The target is the PB1 domain of NADPH oxidase activator from Dictyostelium discoideum.

Target sequence: KITLKVFYKDRRLIQIPVPCNLSTFIQKIELKFEITISDKFSLSFQLDGEENEINSQVQLDKMICMEINEINVKDI

Starting antibody Fv, numbered sequentially along each chain: VH: EVQLQESGPSLVKPSQTLSLTCSVTGDSVTNHFWSWIRKFPGNKLEYMGYILKDGGTAYHPSLKSRISITRDTSKNQYYLQLNSVTTEDTATYYCASLSGDVWGAGTTVTVSS VL: DIVLTQSPATLSVTPGDSVSLSCRASQSGNILIHWYQQKSHESPRLLIKYNSERASGIPSRFSGSGSGTDFTLSINSVETEDFGMYFCQQLYPGSRTFGGGTKLEIK

Backbone model:
Amino acid sequence: KITLKVFYKDRRLIQIPVPCNLSTFIQKIELKFEITISDKFSLSFQLDGEENEINSQVQLDKMICMEINEINVKDI
Amino acid sequence: EVQLQESGPSLVKPSQTLSLTCSVTGDSVTNHFWSWIRKFPGNKLEYMGYILKDGGTAYHPSLKSRISITRDTSKNQYYLQLNSVTTEDTATYYCASLSGDVWGAGTTVTVSS
Amino acid sequence: DIVLTQSPATLSVTPGDSVSLSCRASQSGNILIHWYQQKSHESPRLLIKYNSERASGIPSRFSGSGSGTDFTLSINSVETEDFGMYFCQQLYPGSRTFGGGTKLEIK
């Protein structure tokens, strides 16, 4: 398991399993913030000065593999 | 542009500790995650371990009892320490960024009586 | 630990041929692959990151594909400078390993 700092209006902590599929990841954020993730939200992390949107399993895998532990949630 | 350079002894006796330094230029050592990798005779690569921005480390299980990776912010360097070496530790040692974008030139270390 | 099996061990080709190099992982789940080239007396050079993303400055004849446990590096129209060793690396958190390598050599 790994602990993530997730920012949506405020900072909250979630734990995710490793391995973790995208649907499980989304459900944990939805539960923690009491929201429904849809195309009106974006999830992202910073890697090497670039913002990476988490919209696929590969992008989630990149976050996990590169040891990124900070996630931003934004309303679109 | 980030550049890496390994330094340390080329010859170490069995049972001694191998200590290598990686000098980082072009950015602060605290801004990236850093790794040590070695290449054995016969073209086999082994990922030895890495150090995170917060100082946490991860090590190859076979090395965990005798490896240490550390850094020194004031010198802009990070280090490999490998205890109790044997001839099987003879290899070319590389420092590299965790991303694999940047590698040092490598330094060959022979473990021999 | 995740074992990466690269095949073939050696691939002999003529410049202009197109080739595929295989990397197979012993398990799946949050596995991403980097591909490296290493020529004699040089440090490894990152070619493909995260399965399919070309690293900066890498020619378009190199491409990566695959997911799960099966990953491929493709070289379209091999050039003379491409001969050397090729390694895959898996990036599972806390555990990173290399495959045994494929030697690409001139026929």

Nothing here has been tested in the laboratory; all structures and effects on binding are computed predictions.

## Trial 1

The mutations are L:N30R + L:L32Y + L:R96I (H: and L: mark the heavy and light chains; target residues have no prefix). In the starting design, L:Asn30 lies against Pro19 and Ile64 and hydrogen-bonds to Asp61 and the Cys20 backbone. L:Leu32 rests on Asp61, Lys62 and Cys65, and L:Arg96 hydrogen-bonds to the Cys65 backbone.

Predicted affinity decreases sharply, so the starting design remains the parent sequence. The variant has no reliable binding pose, possibly because three contact residues change at once.

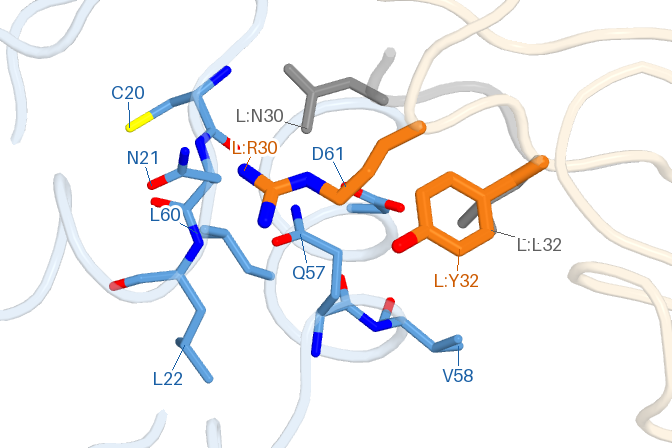
L:N30R + L:L32Y overlaid on the parent pose near Cys20 and Asp61, with old side chains gray, new ones orange and target residues blue. Throughout, dashed lines are the polar contacts of just the one model drawn; the text counts only contacts that most of the models share.

## Trial 2

H:Y50L + H:L52F + L:L32Q replaces L:Leu32 and two residues that lie against Glu67, of which H:Tyr50 also forms a hydrogen bond. The modelled interaction gets much weaker, and the antibody cannot be placed with confidence. Losing the tyrosine hydroxyl and putting a polar amide beside Cys65 may both contribute.

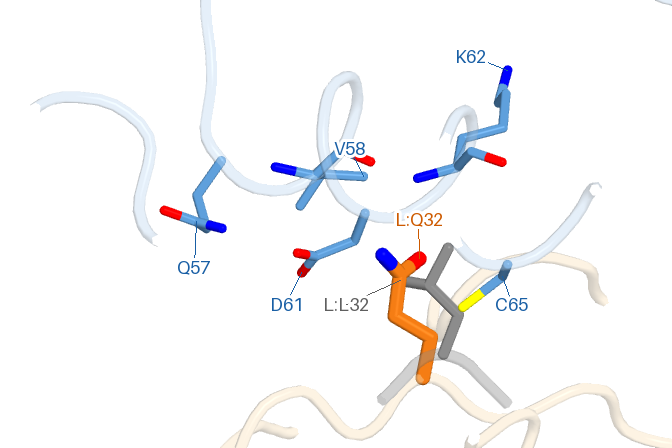
L:L32Q overlaid on the parent pose near Asp61, Lys62 and Cys65.

## Trial 3

L:N30L + L:L32S + L:G94R alters two neighbours of Asp61 and a glycine that only grazes Glu67. A large decrease in predicted affinity follows, with no dependable pose. Plausibly, leucine cannot replace the asparagine's hydrogen bonds, while serine covers too little of the target helix.

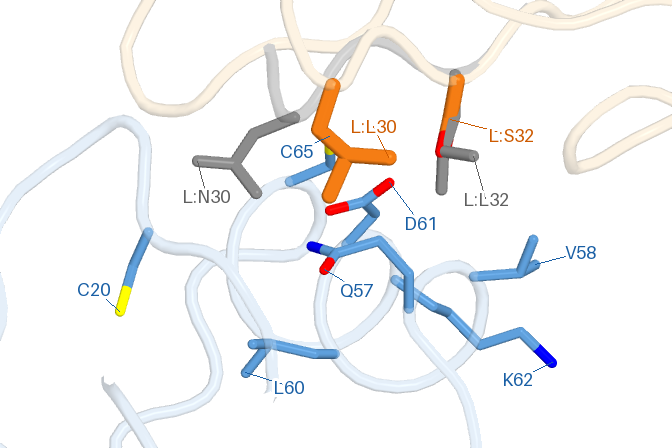
L:N30L + L:L32S overlaid on the parent pose near Cys20, Asp61 and Cys65.

## Trial 4

In H:L52S + L:I31L + L:L32Y, the outgoing leucines contact Glu67 and the helix, respectively, while L:Ile31 just reaches Asp61. The modelled interaction is far weaker, and its geometry is uncertain. Tyrosine may fit poorly against the helix, though its effect is not isolated.

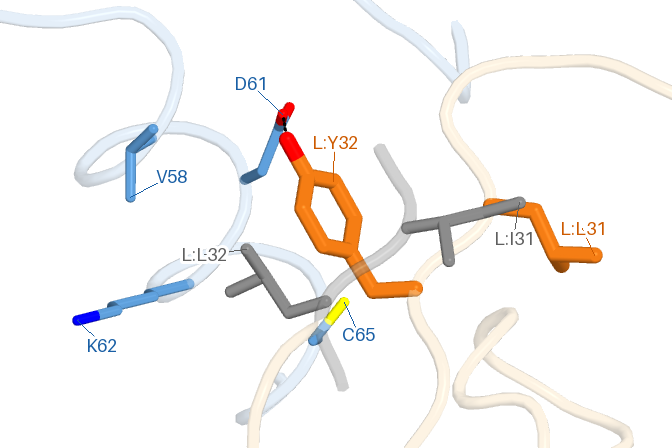
L:I31L + L:L32Y beside Val58, Asp61, Lys62 and Cys65.

## Trial 5

H:S99G + L:N30A + L:Y92I changes a serine at the edge of Asp48 and Met66, the hydrogen-bonding L:Asn30, and a tyrosine resting on Val18. Predicted affinity decreases.

H:Gly99 only brushes Met66, and L:Ile92 has no lasting contact. L:Ala30 loses both hydrogen bonds and scarcely reaches Pro19 or Asp61. Thinner contact along the Val18 to Cys20 loop is a likely cause.

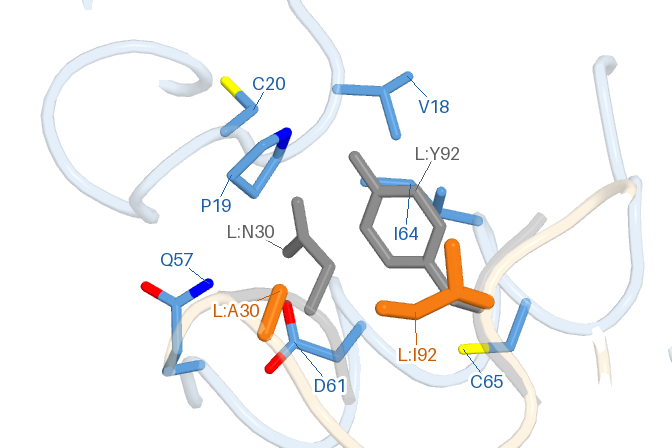
L:N30A + L:Y92I beside Val18, Pro19, Cys20 and Asp61.

## Trial 6

L:L32I + L:L91N + L:Y92I replaces two leucines touching Cys65 and the tyrosine on Val18. Predicted affinity is essentially unchanged, and the parent sequence is retained.

L:Ile32 keeps Asp61 and Cys65 but loses Lys62, L:Asn91 still meets Cys65, and L:Ile92 skims Val18. Gains elsewhere may offset the losses: L:Asn30 settles against Asp61, L:Pro93 meets Glu67, and L:Arg96 forms a salt bridge with Glu67.

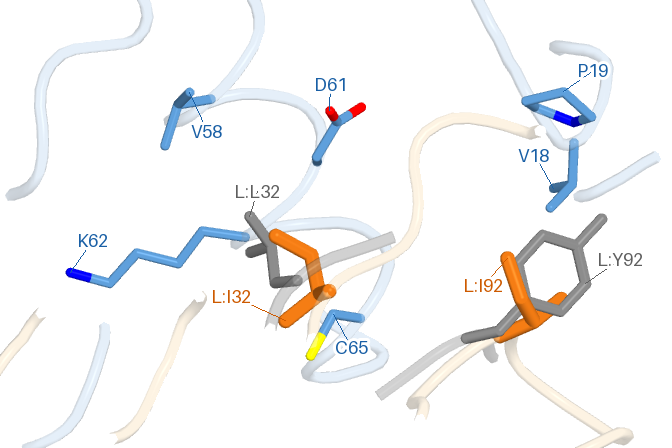
L:L32I + L:Y92I beside Val18, Asp61, Lys62 and Cys65.

## Trial 7

L:L32H + L:Y50T + L:Y92R affects the leucine on the helix, the tyrosine covering Lys62 and Met66, and the tyrosine on Val18. The modelled interaction gets much weaker. No clear pose emerges, perhaps because the more polar replacements suit these largely nonpolar contacts poorly.

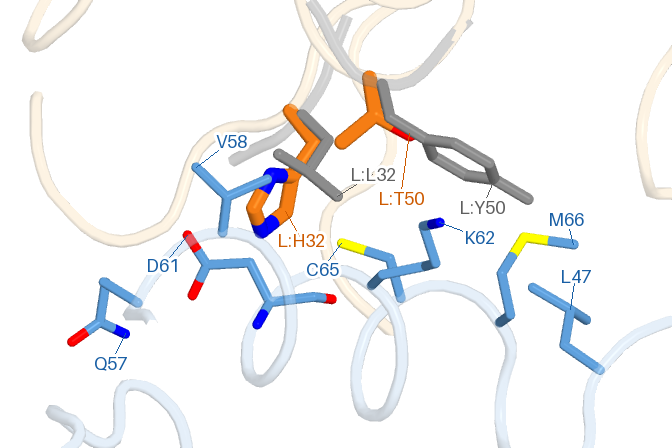
L:L32H + L:Y50T overlaid on the parent pose near Lys62, Cys65 and Met66.

## Trial 8

H:Y50L + L:L32F + L:L91I exchanges the tyrosine bonded to Glu67 and both leucines on Cys65. Predicted affinity decreases steeply, leaving no trustworthy pose. The missing hydroxyl and reshaped packing around Cys65 are possible causes that this trial cannot separate.

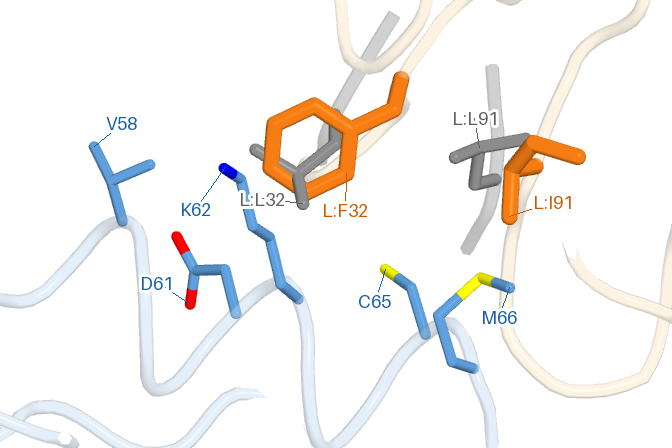
L:L32F + L:L91I beside Asp61, Lys62, Cys65 and Met66.

## Trial 9

H:F33N + H:G56R + L:N30S changes a phenylalanine against Glu67, a glycine with no stable contact, and the asparagine between Pro19 and Asp61. Predicted affinity increases, and this variant becomes the parent sequence.

H:Arg56 forms a salt bridge with Glu67 and a hydrogen bond to its backbone. L:Ser30 preserves the Pro19 contact and the Asp61 hydrogen bond, while H:Asn33 makes no steady contact. A long, positive side chain reaching an acidic loop residue is the likeliest source of the gain, although no variant tests it alone.

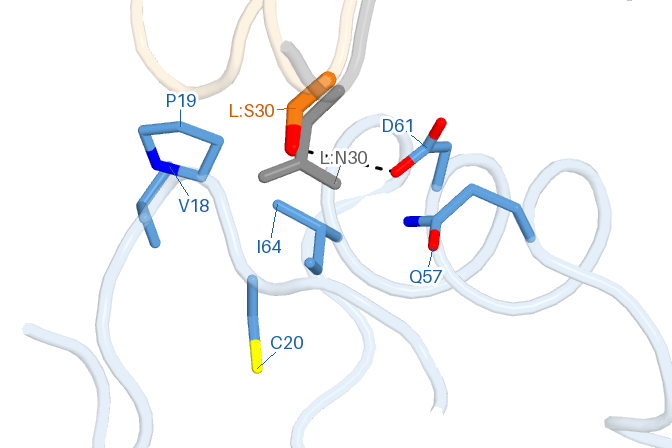
L:N30S beside Pro19, Cys20, Asp61 and Ile64.

## Trial 10

L:Y50E + L:L91V + L:R96T replaces the ring over Lys62 and Met66, a leucine on Cys65, and the arginine bonded to the Cys65 backbone. Relative to the new parent sequence, the modelled interaction is far weaker, with no well-defined pose. Glutamate could in principle pair with Lys62, but losing the ring and the arginine probably outweighs any such benefit.

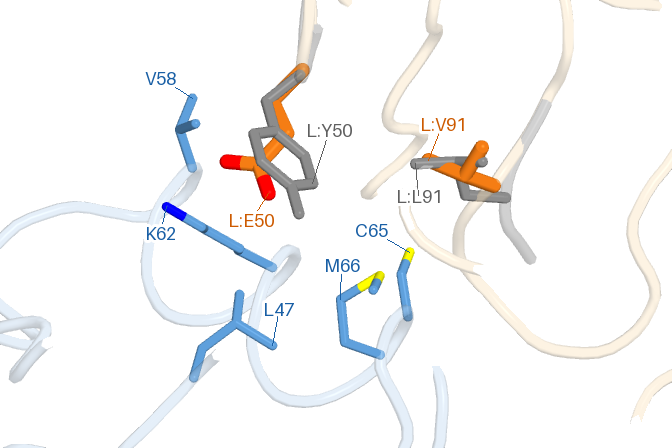
L:Y50E + L:L91V overlaid on the parent pose near Lys62, Cys65 and Met66.

## Trial 11

L:L32V + L:Y50F + L:G94T alters two residues lying against Lys62 and the glycine bordering Glu67. The result is a decrease in predicted affinity.

L:Val32 no longer reaches Lys62, L:Phe50 keeps the tyrosine's contacts and adds Leu47, and L:Thr94 remains peripheral. H:Arg56 loses its hydrogen bond to the Glu67 backbone, which may add to the cost of reduced helix coverage.

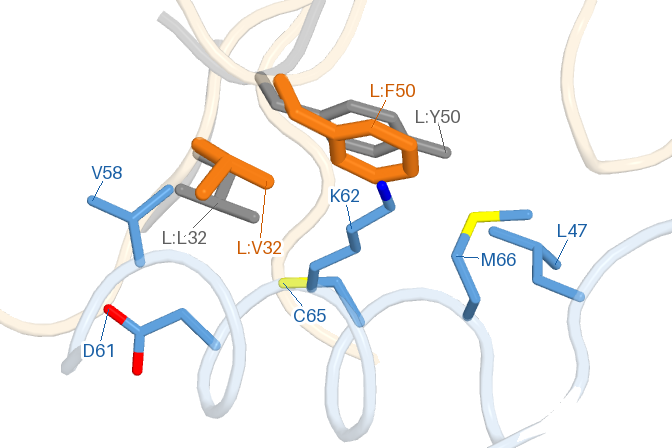
L:L32V + L:Y50F beside Leu47, Lys62, Cys65 and Met66.

## Trial 12

H:D54Q + H:R56F + L:L32F changes an aspartate grazing Asn69, the arginine paired with Glu67, and the leucine on the helix. The modelled interaction gets weaker.

H:Gln54 stays marginal, and H:Phe56 has no persistent contact. L:Phe32 retains all three helix contacts and L:Ile31 gains Asp61 and Cys65, but L:Ser30 loses Pro19 and Asp61. H:Leu98 also leaves Met66, and H:Asp101 approaches the like-charged Asp48. Removing the arginine probably matters, as may these rearrangements.

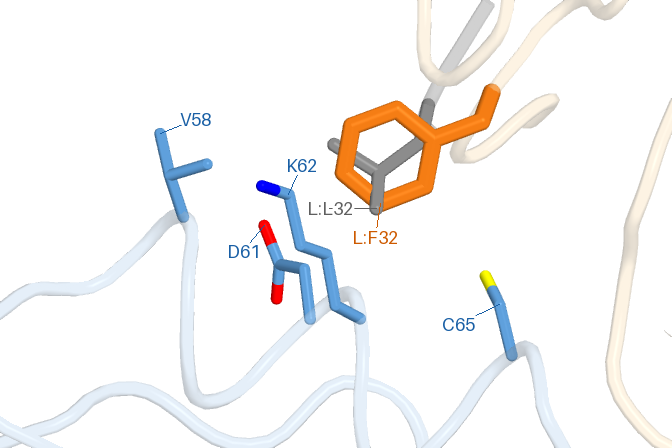
L:L32F beside Val58, Asp61, Lys62 and Cys65.

## Trial 13

H:L52W + H:D54S + L:P93R replaces the leucine on Glu67, the aspartate near Asn69, and a proline nestled against Val18, Ile64 and Cys65. Predicted affinity decreases greatly, and no convincing pose is found. A long, charged arginine likely suits the proline's nonpolar site poorly, and tryptophan may crowd Glu67.

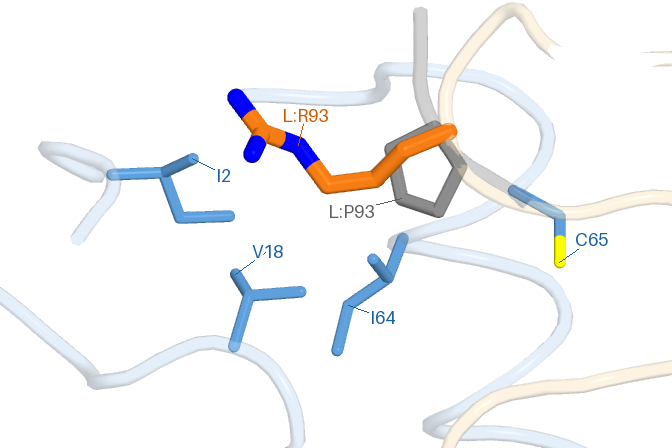
L:P93R beside Ile2, Val18, Ile64 and Cys65.

## Trial 14

H:S99Y + L:L32V + L:Y50F repeats two helix-facing mutations from trial 11 and changes the serine that lightly touches Asp48 and Met66. The modelled interaction becomes weaker.

H:Tyr99 lies against Leu47 and Met66, and L:Phe50 again adds Leu47. However, L:Val32 loses Lys62, H:Leu98 loses Met66, and H:Arg56 loses its backbone hydrogen bond. The two trials suggest that the shared light-chain pair is unfavourable, without showing which member is responsible.

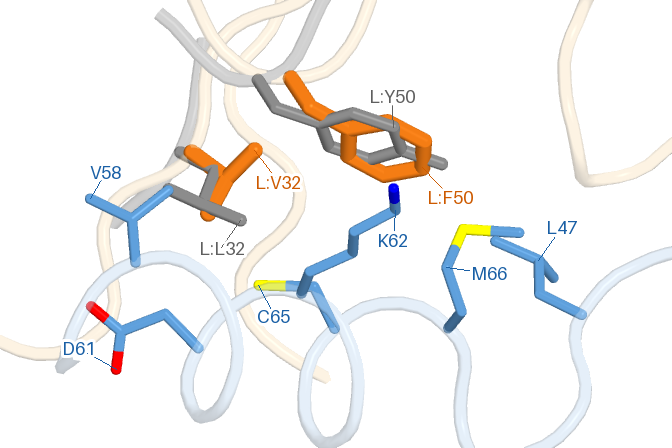
L:L32V + L:Y50F with Leu47, Asp61, Lys62 and Met66.

## Trial 15

In H:W34N + H:A58S + H:D101S, the alanine only skims Glu67, and neither the tryptophan nor the aspartate contacts the target consistently. The modelled interaction gets stronger, and the variant becomes the parent sequence.

None of the new side chains makes a steady contact. Instead, H:His32 and H:Leu98 move against Asp48, with the histidine forming a hydrogen bond. The H:Arg56 salt bridge, the H:Leu98 contact with Met66 and the L:Ser30 bond to Asp61 are lost. H:Asp101 sits near Asp48 in the starting design, so removing its charge may ease this approach, although the other mutations could also reshape the loops.

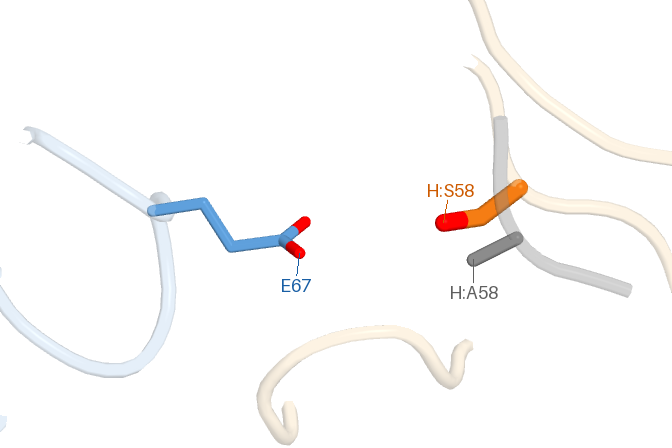
H:A58S beside Glu67.

## Trial 16

H:N33S + H:Y50L + H:S58D changes an asparagine now grazing Met66, the tyrosine bonded to Glu67, and a serine without stable contacts. Predicted affinity decreases, and the parent sequence stands.

H:Ser33 has no lasting contact, H:Leu50 hardly reaches Glu67, and H:Asp58 puts a negative charge against it. H:His32 and H:Leu98 lose Asp48. Contacts are gained between H:Arg56 and Asn69, H:Leu98 and Met66, and L:Ser30 and Asp61, but charge repulsion and the lost hydrogen bonds probably outweigh them.

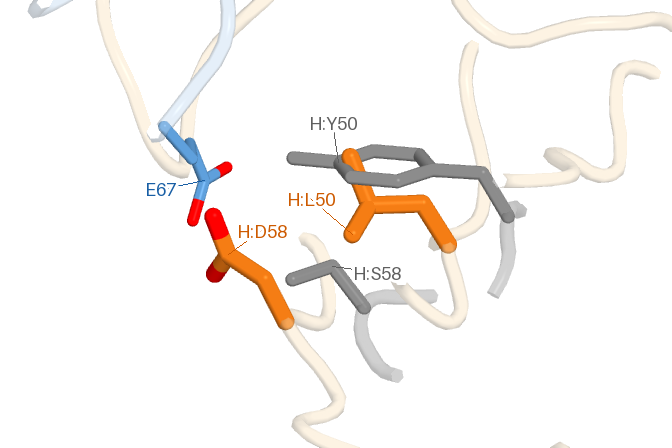
H:Y50L + H:S58D beside Glu67.

## Final design and target preferences

The best design comes from trial 15 and carries H:F33N + H:W34N + H:G56R + H:A58S + H:D101S + L:N30S. Its predicted affinity is far higher than that of the starting design, and its interface is modelled with confidence.

Final sequence: VH: EVQLQESGPSLVKPSQTLSLTCSVTGDSVTNHNNSWIRKFPGNKLEYMGYILKDGRTSYHPSLKSRISITRDTSKNQYYLQLNSVTTEDTATYYCASLSGSVWGAGTTVTVSS VL: DIVLTQSPATLSVTPGDSVSLSCRASQSGSILIHWYQQKSHESPRLLIKYNSERASGIPSRFSGSGSGTDFTLSINSVETEDFGMYFCQQLYPGSRTFGGGTKLEIK

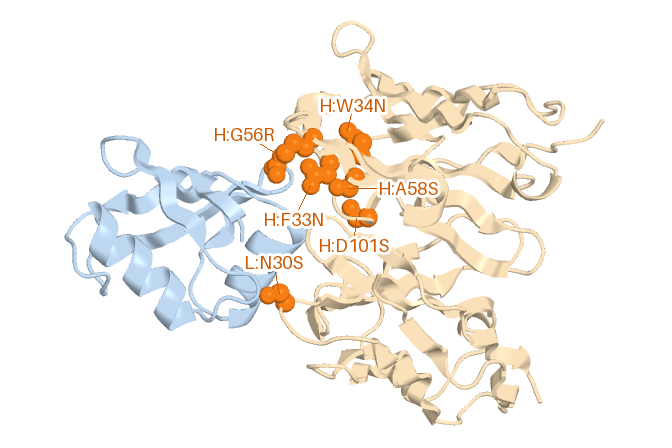
The whole final complex, with the target pale blue, the binder pale orange and side chains that differ from the start as orange spheres.

The predictions favour hydrogen-bond donors and positive charge around Glu67. H:Tyr50 and the L:Gly94 backbone bond to this residue, H:Arg56 bonds to its backbone, and H:Leu52 lies alongside. L:Arg96 supplies a salt bridge while also holding the Cys65 backbone. Nearby, H:Asp54 bonds to Asn69. Asp48 is likewise met by donors, H:His32 and H:Ser99, with support from H:Leu98.

On the helix and the Val18 loop, the predictions favour closely fitting nonpolar and aromatic side chains: L:Leu32 across Asp61, Lys62 and Cys65, L:Tyr50 and L:Leu91 on Met66, L:Pro93 on Ile64 and Cys65, and L:Tyr92 on Val18. The small L:Ser30 suffices beside Pro19.

They argue against acidic side chains facing Glu67 or Asp48, leucine in place of H:Tyr50, and arginine in place of L:Pro93. Every variant that replaces L:Leu32 has lower predicted affinity except the one with isoleucine. Because the mutations always come in groups, these single-position preferences remain inferences.